# Antibody substitutions against an AbrB family regulator

The starting design is an antibody Fv set against an AbrB family transcriptional regulator from Thermoproteaceae. All structures and outcomes here are computed predictions, so real binding may differ.

Target: MGEEEGRRRSRSVDVEGELSKLPVDVSREDDELVVKVGKGRRLPEDEFRNTISKLKRMGFKFDPDTKTWRKRT

Starting design: VH: QLQLQESGPGLVKPSETLTLTCTVSGGSISGIFDLWVWIRQPPGKGLEWIGHIDHLGDADYNPSLKSRVTVSVDTSKNQFSLKLNSVAATDTALYYCAREDDLRIPGALDIWGQGTLVTVSS VL: QSALTQPASVSGSPGQSITISCTGTSSNIGGRLSISWYQQHPGKAPELMIYKVSERPSGVSDRFSGSKSGNTASLTISGLQAEDEADYYCSSLASNGRTVFGGGTKLTVL

Modelled complex:
């Protein structure tokens, strides 16, 4: 059906592929993608801020309990 | 020292829109782990979370109010605002703005405005 | 309707200890660390007393302590003083990213 074609937008493309380019660890819990920033190391300030900005633009929300960024799939 | 101050009308007629603004001084509204929060308290009653917004304009709301509420942010003025549509007498309350610093004090509201009383009456 | 249940009132005498409970669910208390307590004197804005279940902000007396067991968070005030007479609210940043408050508890010091 043509209706599915009209729902494809740039922000719905390959979120996991975009995540692979960032200094993050990615996992899945239930219906969420779960992202932890830094790959176990302290990032330089500019890299940290850029990573966070990209996560926010991709629709991720911060959970302070776990210090992870989360997005429903 | 970061300080918050609510401003807006003290009296609003039923069915009209309540608009309040919170001015942030002594610091920036643009912290990446900061949430800017609206809370209300009807006279003699408890605290009710209305919603929050980050500096990028990403907001979330109490489901009981979501159909009538909008929170917005203006980083150039260091302010965030509340609009509540179609007010009724049950919207009479003391309205607070507050800051949530999810990095340092996760989930907590460490800085509050003094509150502004809004009465809905004809 | 409060998502978190607190007693409407508690009382104690100067020098005693009291505990205020805050009961919820696994999604807002049992599984959460972002749990806070606020003190509110009449005519004043709430003041943060406890965050992250049991942490005290700078300037808050160590007479105030917080804990959690199962789906119940607790605020304990030891060595009660007259100025502790106030309303007390618990809150949680629930798993859905939204803040909820308890209904509040009026503490009377007799």
């Amino acid at each position: 059906m043509g209706e599915e074609e009209g729902r494809r937008r740039s922000r719905s493309v390959d979120v996991e592929g975009e995540l692979s380019k960032l200094p993050v660890d990615v996992s899945r819990e239930d219906d969420e993608l779960v992202v932890k920033v830094g790959k176990g190391r302290r990032l330089p300030e500019d890299e940290f801020r850029n990573t966070i900005s990209k996560l926010k633009r991709m629709g991720f929300k911060f959970d302070p309990d776990t210090k992870t960024w989360r997005k429903r799939t | 020292q970061l300080q918050l101050q609510e401003s807006g009308p003290g009296l609003v007629k039923p069915s009209e829109t309540l608009t309040l603004t919170c001015t942030v001084s002594g610091g920036s509204i643009s912290g990446i782990f900061d949430l800017w929060v609206w809370i209300r308290q009807p006279p003699g009653k408890g605290l009710e979370w209305i919603g929050h917004i980050d500096h990028l304009g990403d907001a979330d709301y109490n489901p009981s109010l979501k159909s009538r509420v909008t929170v917005s942010v203006d980083t150039s003025k260091n302010q965030f605002s509340l609009k509540l549509n179609s007010v009724a007498a049950t919207d009479t309350a003391l309205y607070y703005c507050a800051r949530e610093d999810d990095l340092r004090i996760p989930g907590a509201l460490d800085i509050w405005g003094q509150g502004t009383l809004v009465t809905v009456s004809s | 309707q409060s998502a978190l249940t607190q007693p409407a009132s508690v009382s104690g005498s100067p020098g005693q200890s009291i505990t205020i409970s805050c009961t919820g669910t696994s999604s807002n208390i049992g599984g959460r660390l972002s749990i806070s307590w606020y003190q509110q004197h009449p005519g004043k804005a709430p003041e943060l007393m406890i965050y992250k279940v049991s942490e005290r902000p700078s300037g808050v007396s160590d007479r105030f302590s917080g804990s959690k067991s199962g789906n119940t968070a607790s605020l304990t005030i030891s060595g009660l003083q007259a100025e502790d007479e106030a309303d007390y609210y618990c809150s949680s940043l629930a798993s859905n990213g939204r803040t909820v408050f308890g209904g509040g508890t009026k503490l009377t010091v007799l």

Numbering runs sequentially along each chain, without an antibody scheme. Binder residues are marked VH or VL; unmarked residues are the target's.

VH Ile32 lies against Arg49 and Ile52, and VH Phe33 meets the aromatic Phe48, Phe62 and Trp69. VH Asp54 and VH Asp58 form salt bridges with Lys56 and Lys61, respectively. VH Asp102, VH Pro106 and VL Leu93 gather around Pro64, while VL Arg32, VL Leu33 and VL Ser34 hold Asp65 in the same target loop.

## Candidate 1

Q: With leucine in place of VH Gly107, would predicted binding suffer?

A: Yes, severely. This CDR-H3 glycine has no steady contact with the target, yet the variant cannot be placed with confidence. The loop may need glycine's flexibility or lack room for a side chain.

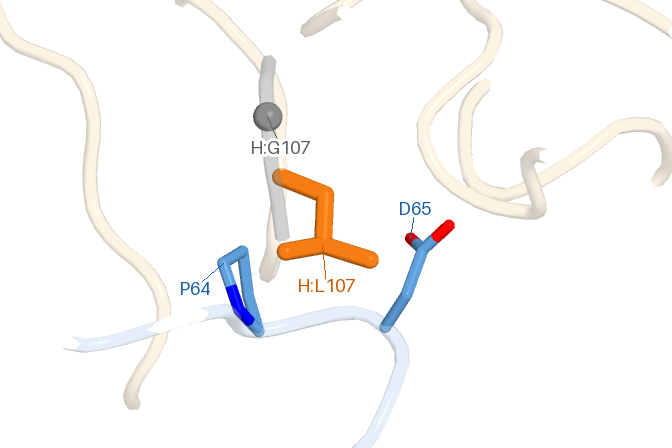
Leucine (orange) in place of VH Gly107 (gray), overlaid on the earlier pose, with target Pro64 and Asp65 (blue). These views use one predicted model apiece and draw its polar contacts as dashes; the text follows the consensus of the predictions, so the two can differ.

## Candidate 2

Q: Should I prioritize arginine in place of VH Ile32?

A: No, predicted binding falls sharply. This CDR-H1 isoleucine rests against Arg49 and Ile52, with a backbone hydrogen bond to Lys56. Arginine yields no reliable pose, plausibly because it brings positive charge to a hydrophobic spot flanked by basic residues.

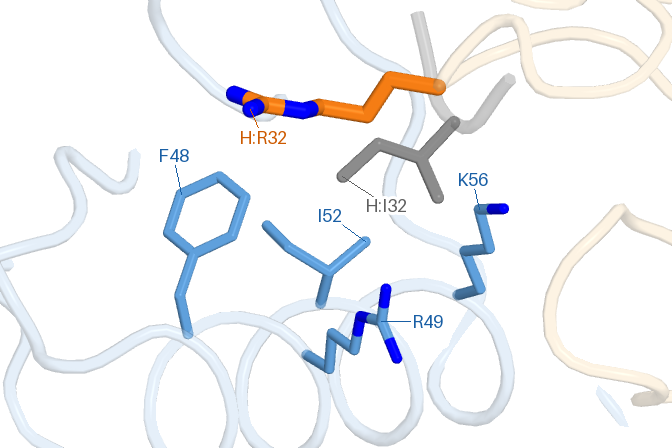
Arginine in place of VH Ile32, with target Phe48, Arg49, Ile52 and Lys56.

## Candidate 3

Q: What is the predicted effect of tryptophan in place of VH Leu103?

A: Improvement. The CDR-H3 leucine only grazes Lys67, whereas tryptophan packs against Phe62 and Lys67 and gains a backbone hydrogen bond to the lysine. Its broad ring probably covers surface that leucine cannot reach. This becomes the current lead.

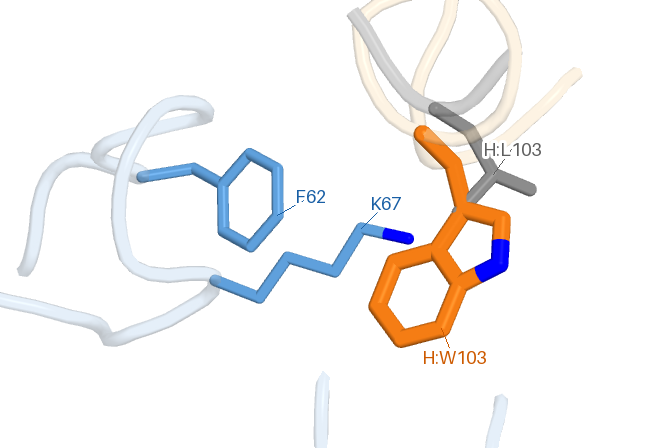
Tryptophan in place of VH Leu103, with target Phe62 and Lys67.

## Candidate 4

Q: What does tyrosine in place of VH His55 do to predicted affinity?

A: It leaves it about the same. This CDR-H2 position trades a faint touch on Lys56 for a hydrogen bond to Ser53, which may be worth little more than the bonds to water it replaces. The current lead keeps histidine.

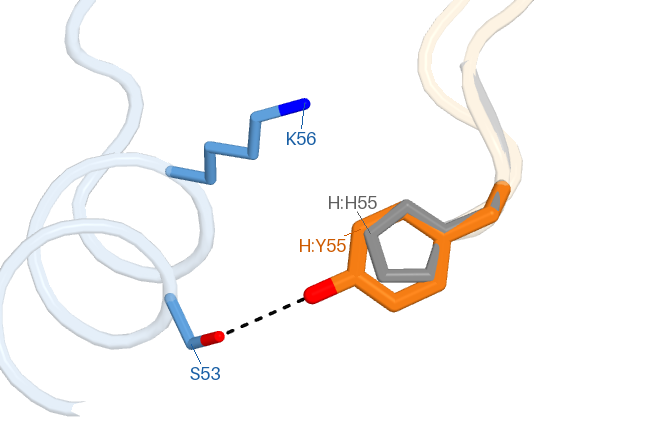
Tyrosine in place of VH His55, with the old binder overlaid on the new pose beside target Ser53 and Lys56.

## Candidate 5

Q: With tyrosine in place of both VH His55 and VH Trp103, does predicted binding go down?

A: Yes, it does. VH Tyr55 again bonds to Ser53, while VH Tyr103 keeps the Lys67 contacts but meets Phe48 instead of Phe62. Since the first substitution is neutral alone, losing tryptophan is the likelier cause.

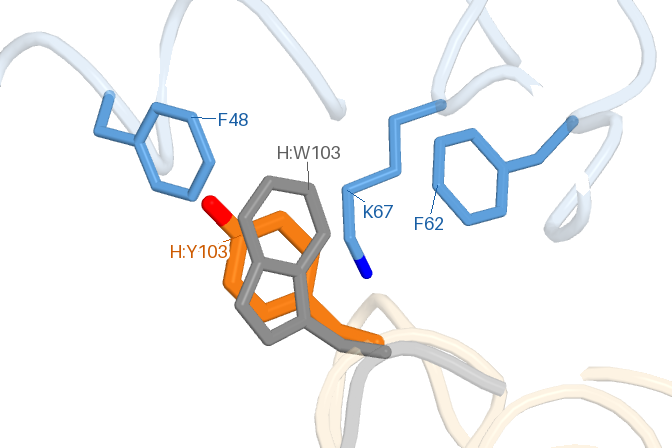
Tyrosine in place of VH Trp103, with target Phe48, Phe62 and Lys67.

## Candidate 6

Q: Would you keep or drop tyrosine in place of VL Ser34?

A: Drop it; modelled binding suffers badly. This CDR-L1 serine holds Asp65 through backbone and side-chain hydrogen bonds. With tyrosine, no convincing complex emerges, suggesting that the ring is too bulky so close to the target loop.

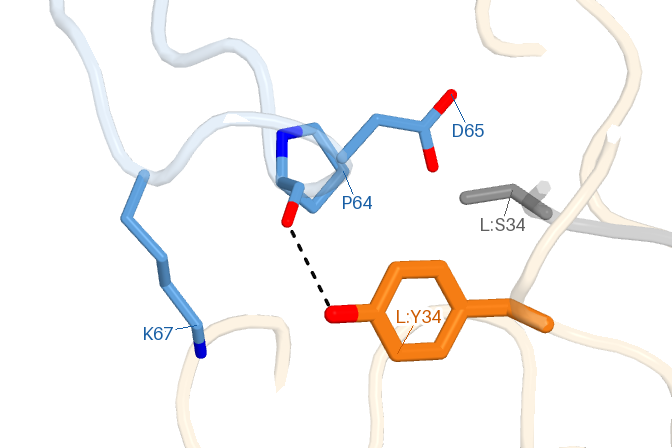
Tyrosine in place of VL Ser34, with target Pro64, Asp65 and Lys67.

## Candidate 7

Q: Would predicted binding suffer with tyrosine in place of VH Asp102 and arginine in place of VL Gly31?

A: Yes, greatly. In the current lead, the CDR-H3 aspartate sits against Phe62 and Pro64, and the CDR-L1 glycine brushes Asp65. The variant's placement is too uncertain to interpret. Either larger side chain might crowd the interface, but their effects cannot be separated.

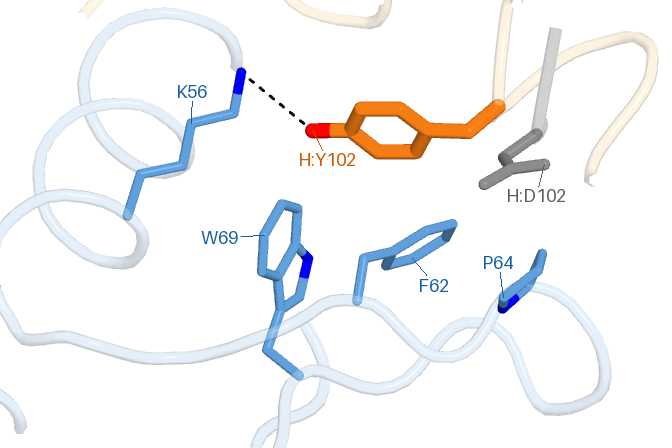
Tyrosine in place of VH Asp102, with target Lys56, Phe62, Pro64 and Trp69.

## Candidate 8

Q: Does glutamate in place of VH Asp58, together with threonine in place of VL Ser34, deserve priority?

A: No, predicted binding drops steeply. In the current lead, the CDR-H2 aspartate only skims Lys56 and Lys61, and glutamate just reaches Lys61. Threonine presses against Pro64 and Asp65 but loses both of serine's hydrogen bonds. That loss is the likelier cause, though neither substitution is tested alone.

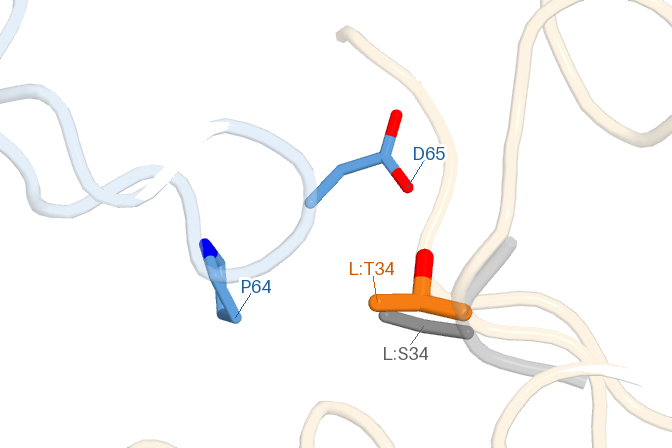
Threonine in place of VL Ser34, with target Pro64 and Asp65.

## Candidate 9

Q: What verdict sums up the predicted effect of leucine in place of VH Ile32 plus aspartate in place of VH Leu56?

A: Improvement. VH Leu32 preserves the current lead's packing against Phe48, Arg49 and Ile52, though the backbone hydrogen bond to Lys56 goes. In CDR-H2, VH Asp56 turns simple contact with Lys56 into a salt bridge, alongside that of VH Asp54. Charge pairing may explain the gain, but neither substitution can be credited alone. Both enter the current lead.

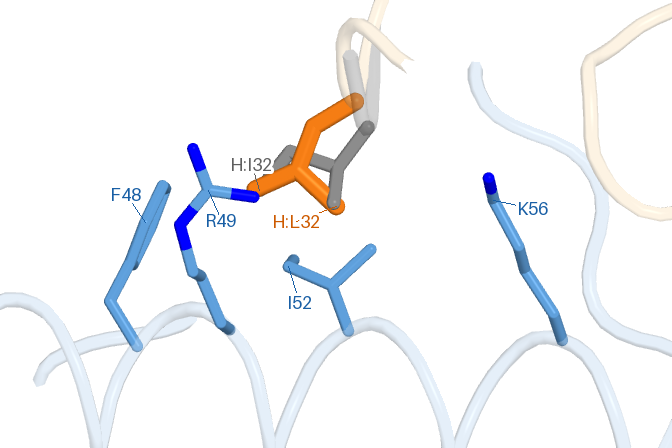
Leucine in place of VH Ile32, with target Phe48, Arg49, Ile52 and Lys56.

## Candidate 10

Q: What happens to predicted affinity with phenylalanine in place of VH Asp102 and arginine in place of VL Ser34?

A: It falls a long way. Phenylalanine retains contact with Phe62 and Pro64, while arginine exchanges serine's hydrogen bonds to Asp65 for a salt bridge. Elsewhere, VL Arg32 loses its salt bridge to Asp63, VH Phe33 parts from Ile52, and VH Trp103 from Phe48, all contacts present in the current lead. The added bulk may shift the whole fit.

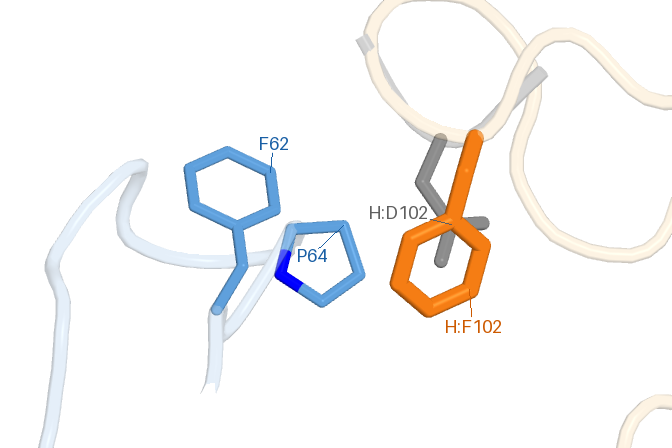
Phenylalanine in place of VH Asp102, with target Phe62 and Pro64.

## Candidate 11

Q: Is binding expected to go down with isoleucine in place of VH Phe33?

A: Yes, it declines. The CDR-H1 phenylalanine touches Phe48, Ile52, Phe62 and Trp69, whereas isoleucine reaches only Phe62. Hydrophobicity alone seems insufficient: spanning this largely aromatic patch probably takes the size and shape of a ring.

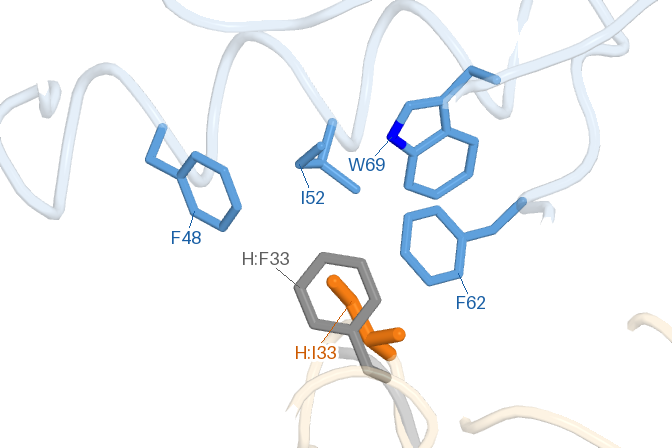
Isoleucine in place of VH Phe33, with target Phe48, Ile52, Phe62 and Trp69.

## Candidate 12

Q: Is lysine in place of VL Ser34 one to keep or drop?

A: Drop it; predicted binding is far weaker. Serine's hydrogen bonds to Asp65 give way to a complex with no dependable arrangement. Although lysine's charge complements aspartate, small size and hydrogen-bond geometry appear to matter more here.

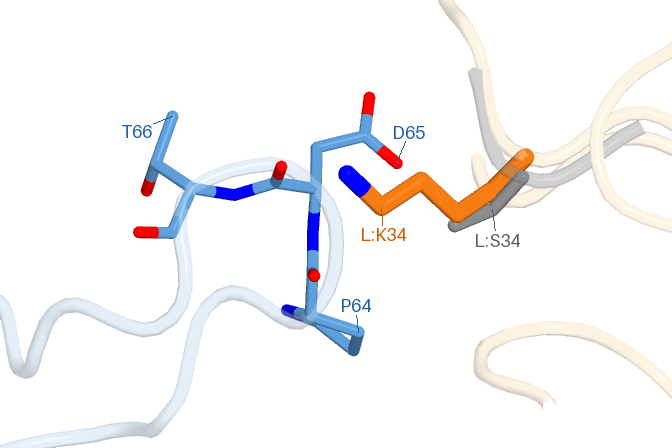
Lysine in place of VL Ser34, overlaid on the earlier pose, with target Pro64, Asp65 and Thr66.

## Candidate 13

Q: If tyrosine in place of VH Trp103 were the only substitution, would modelled binding suffer?

A: Yes, it would. Tryptophan now spans Phe48, Phe62 and Lys67. Tyrosine keeps Phe62 and Lys67, including the backbone hydrogen bond, but misses Phe48. As in candidate 5, the smaller ring probably fills this surface less fully.

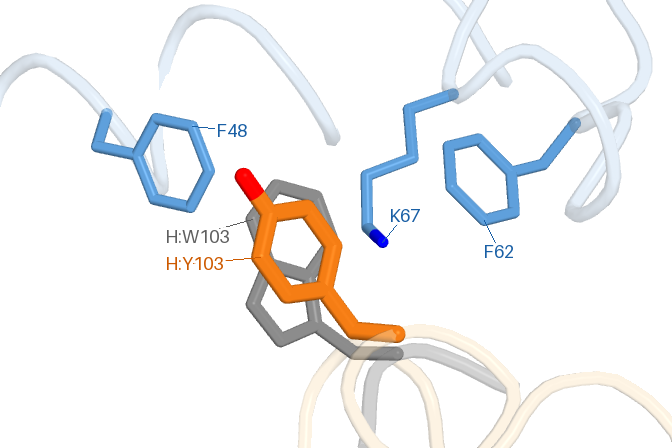
Tyrosine in place of VH Trp103, with target Phe48, Phe62 and Lys67.

## Candidate 14

Q: Should tyrosine in place of VL Gly97 be a priority?

A: Yes, predicted binding rises. The CDR-L3 glycine makes no lasting contact, while tyrosine lies against Lys61 and Asp63 on a target strand. The ring probably helps by extending the interface. This candidate becomes the current lead.

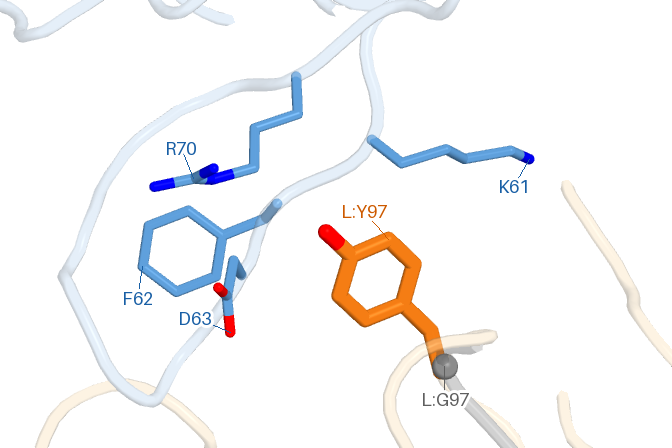
Tyrosine in place of VL Gly97, with target Lys61, Phe62, Asp63 and Arg70.

## Candidate 15

Q: In brief, what is predicted for phenylalanine in place of VL Gly31 with lysine in place of VL Arg32?

A: A steep decline. Phenylalanine finds no steady partner where glycine brushed Asp65. Lysine keeps arginine's salt bridge to Asp63, loses the one to Asp65, and sits near the like-charged Arg70. Packing also disappears between VL Leu33 and Asp65, and between VH Trp103 and Phe48. Poorer charge pairing is a plausible cause, but either substitution could contribute.

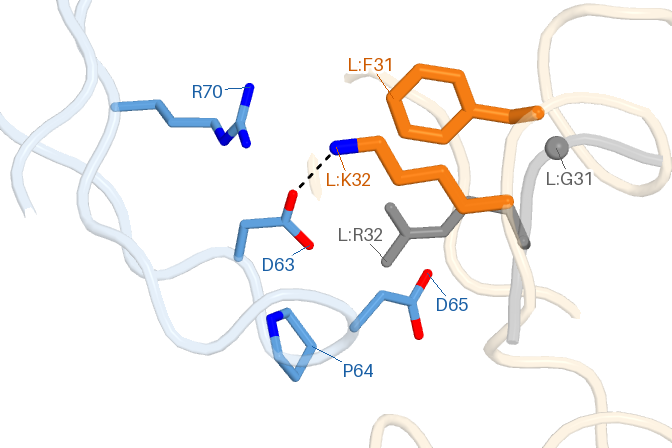
Phenylalanine in place of VL Gly31 and lysine in place of VL Arg32, with target Asp63, Pro64, Asp65 and Arg70.

## Candidate 16

Q: How does glutamine in place of VH Asp102 affect predicted affinity?

A: It stays about level. Glutamine meets Phe62 and Pro64 as aspartate does, so negative charge seems unnecessary here. VH Trp103 loses touch with Phe48 at no evident cost, suggesting that this contact alone does not explain tryptophan's advantage over tyrosine. The current lead keeps aspartate.

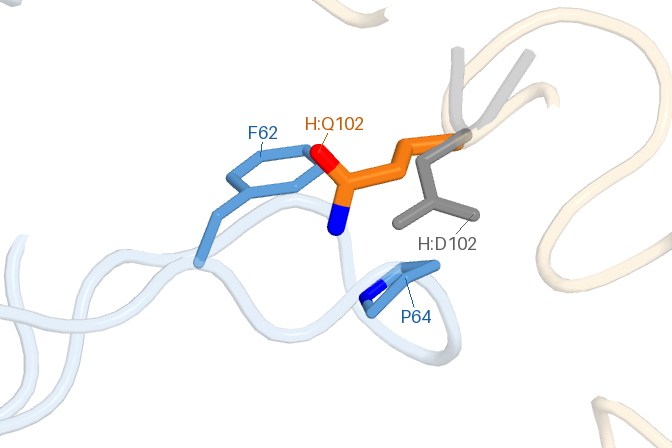
Glutamine in place of VH Asp102, with target Phe62 and Pro64.

## Candidate 17

Q: Does predicted binding go down with aspartate in place of VL Arg32?

A: Yes, drastically. The CDR-L1 arginine forms salt bridges with Asp63 and Asp65, and the variant has no trustworthy pose. Reversing the charge probably turns attraction to this acidic pair into repulsion.

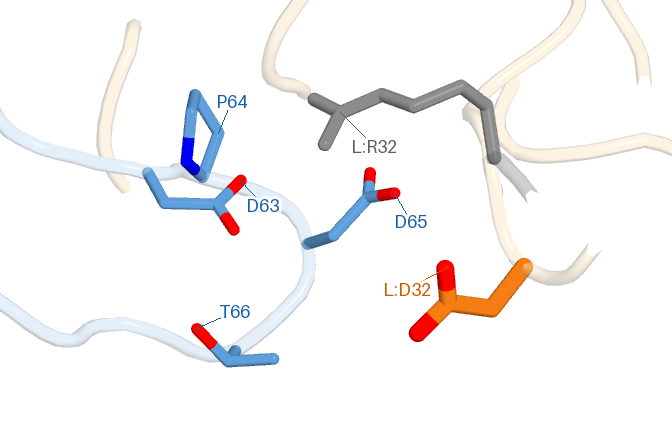
Aspartate in place of VL Arg32, overlaid on the earlier pose, with target Asp63, Pro64, Asp65 and Thr66.

## What the predictions favor

The best design overall is candidate 14, carrying VH Leu32, VH Asp56, VH Trp103 and VL Tyr97. Its predicted binding is far better than the starting design's, and its interface is modelled with confidence.

Final design: VH: QLQLQESGPGLVKPSETLTLTCTVSGGSISGLFDLWVWIRQPPGKGLEWIGHIDHDGDADYNPSLKSRVTVSVDTSKNQFSLKLNSVAATDTALYYCAREDDWRIPGALDIWGQGTLVTVSS VL: QSALTQPASVSGSPGQSITISCTGTSSNIGGRLSISWYQQHPGKAPELMIYKVSERPSGVSDRFSGSKSGNTASLTISGLQAEDEADYYCSSLASNYRTVFGGGTKLTVL

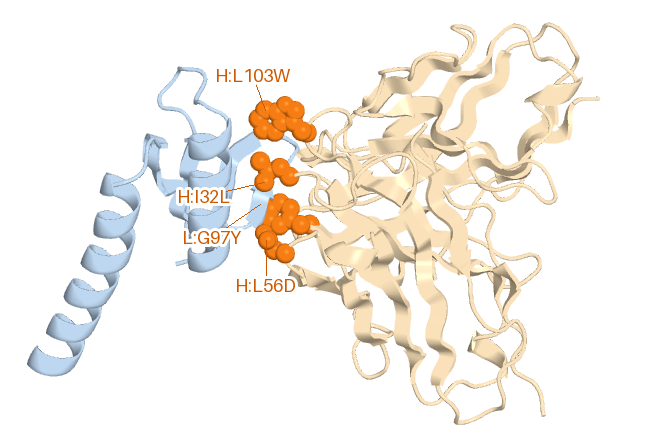
The final complex, with the target pale blue, the binder pale orange and side chains that differ from the start as orange spheres.

On the hydrophobic patch around Phe48, Ile52, Phe62 and Trp69, the predictions favor large aromatics, VH Phe33 and VH Trp103, with an aliphatic side chain at VH position 32. VL Tyr97 extends the coverage to Lys61 and Asp63. VH Pro106, VL Leu93 and VH Asp102 surround Pro64, with glutamine serving about as well as that aspartate.

They also favor matched charges and close hydrogen bonding: VH Asp54 and VH Asp56 at Lys56, VL Arg32 across Asp63 and Asp65, and the small VL Ser34 joining the VL Leu33 backbone contact at Asp65.

They argue against smaller side chains at VH positions 33 and 103, arginine at VH position 32, an acid at VL position 32, and added bulk at VH Gly107 or VL Ser34. Every candidate that replaces that serine is predicted to bind far worse, even when the new charge suits the target.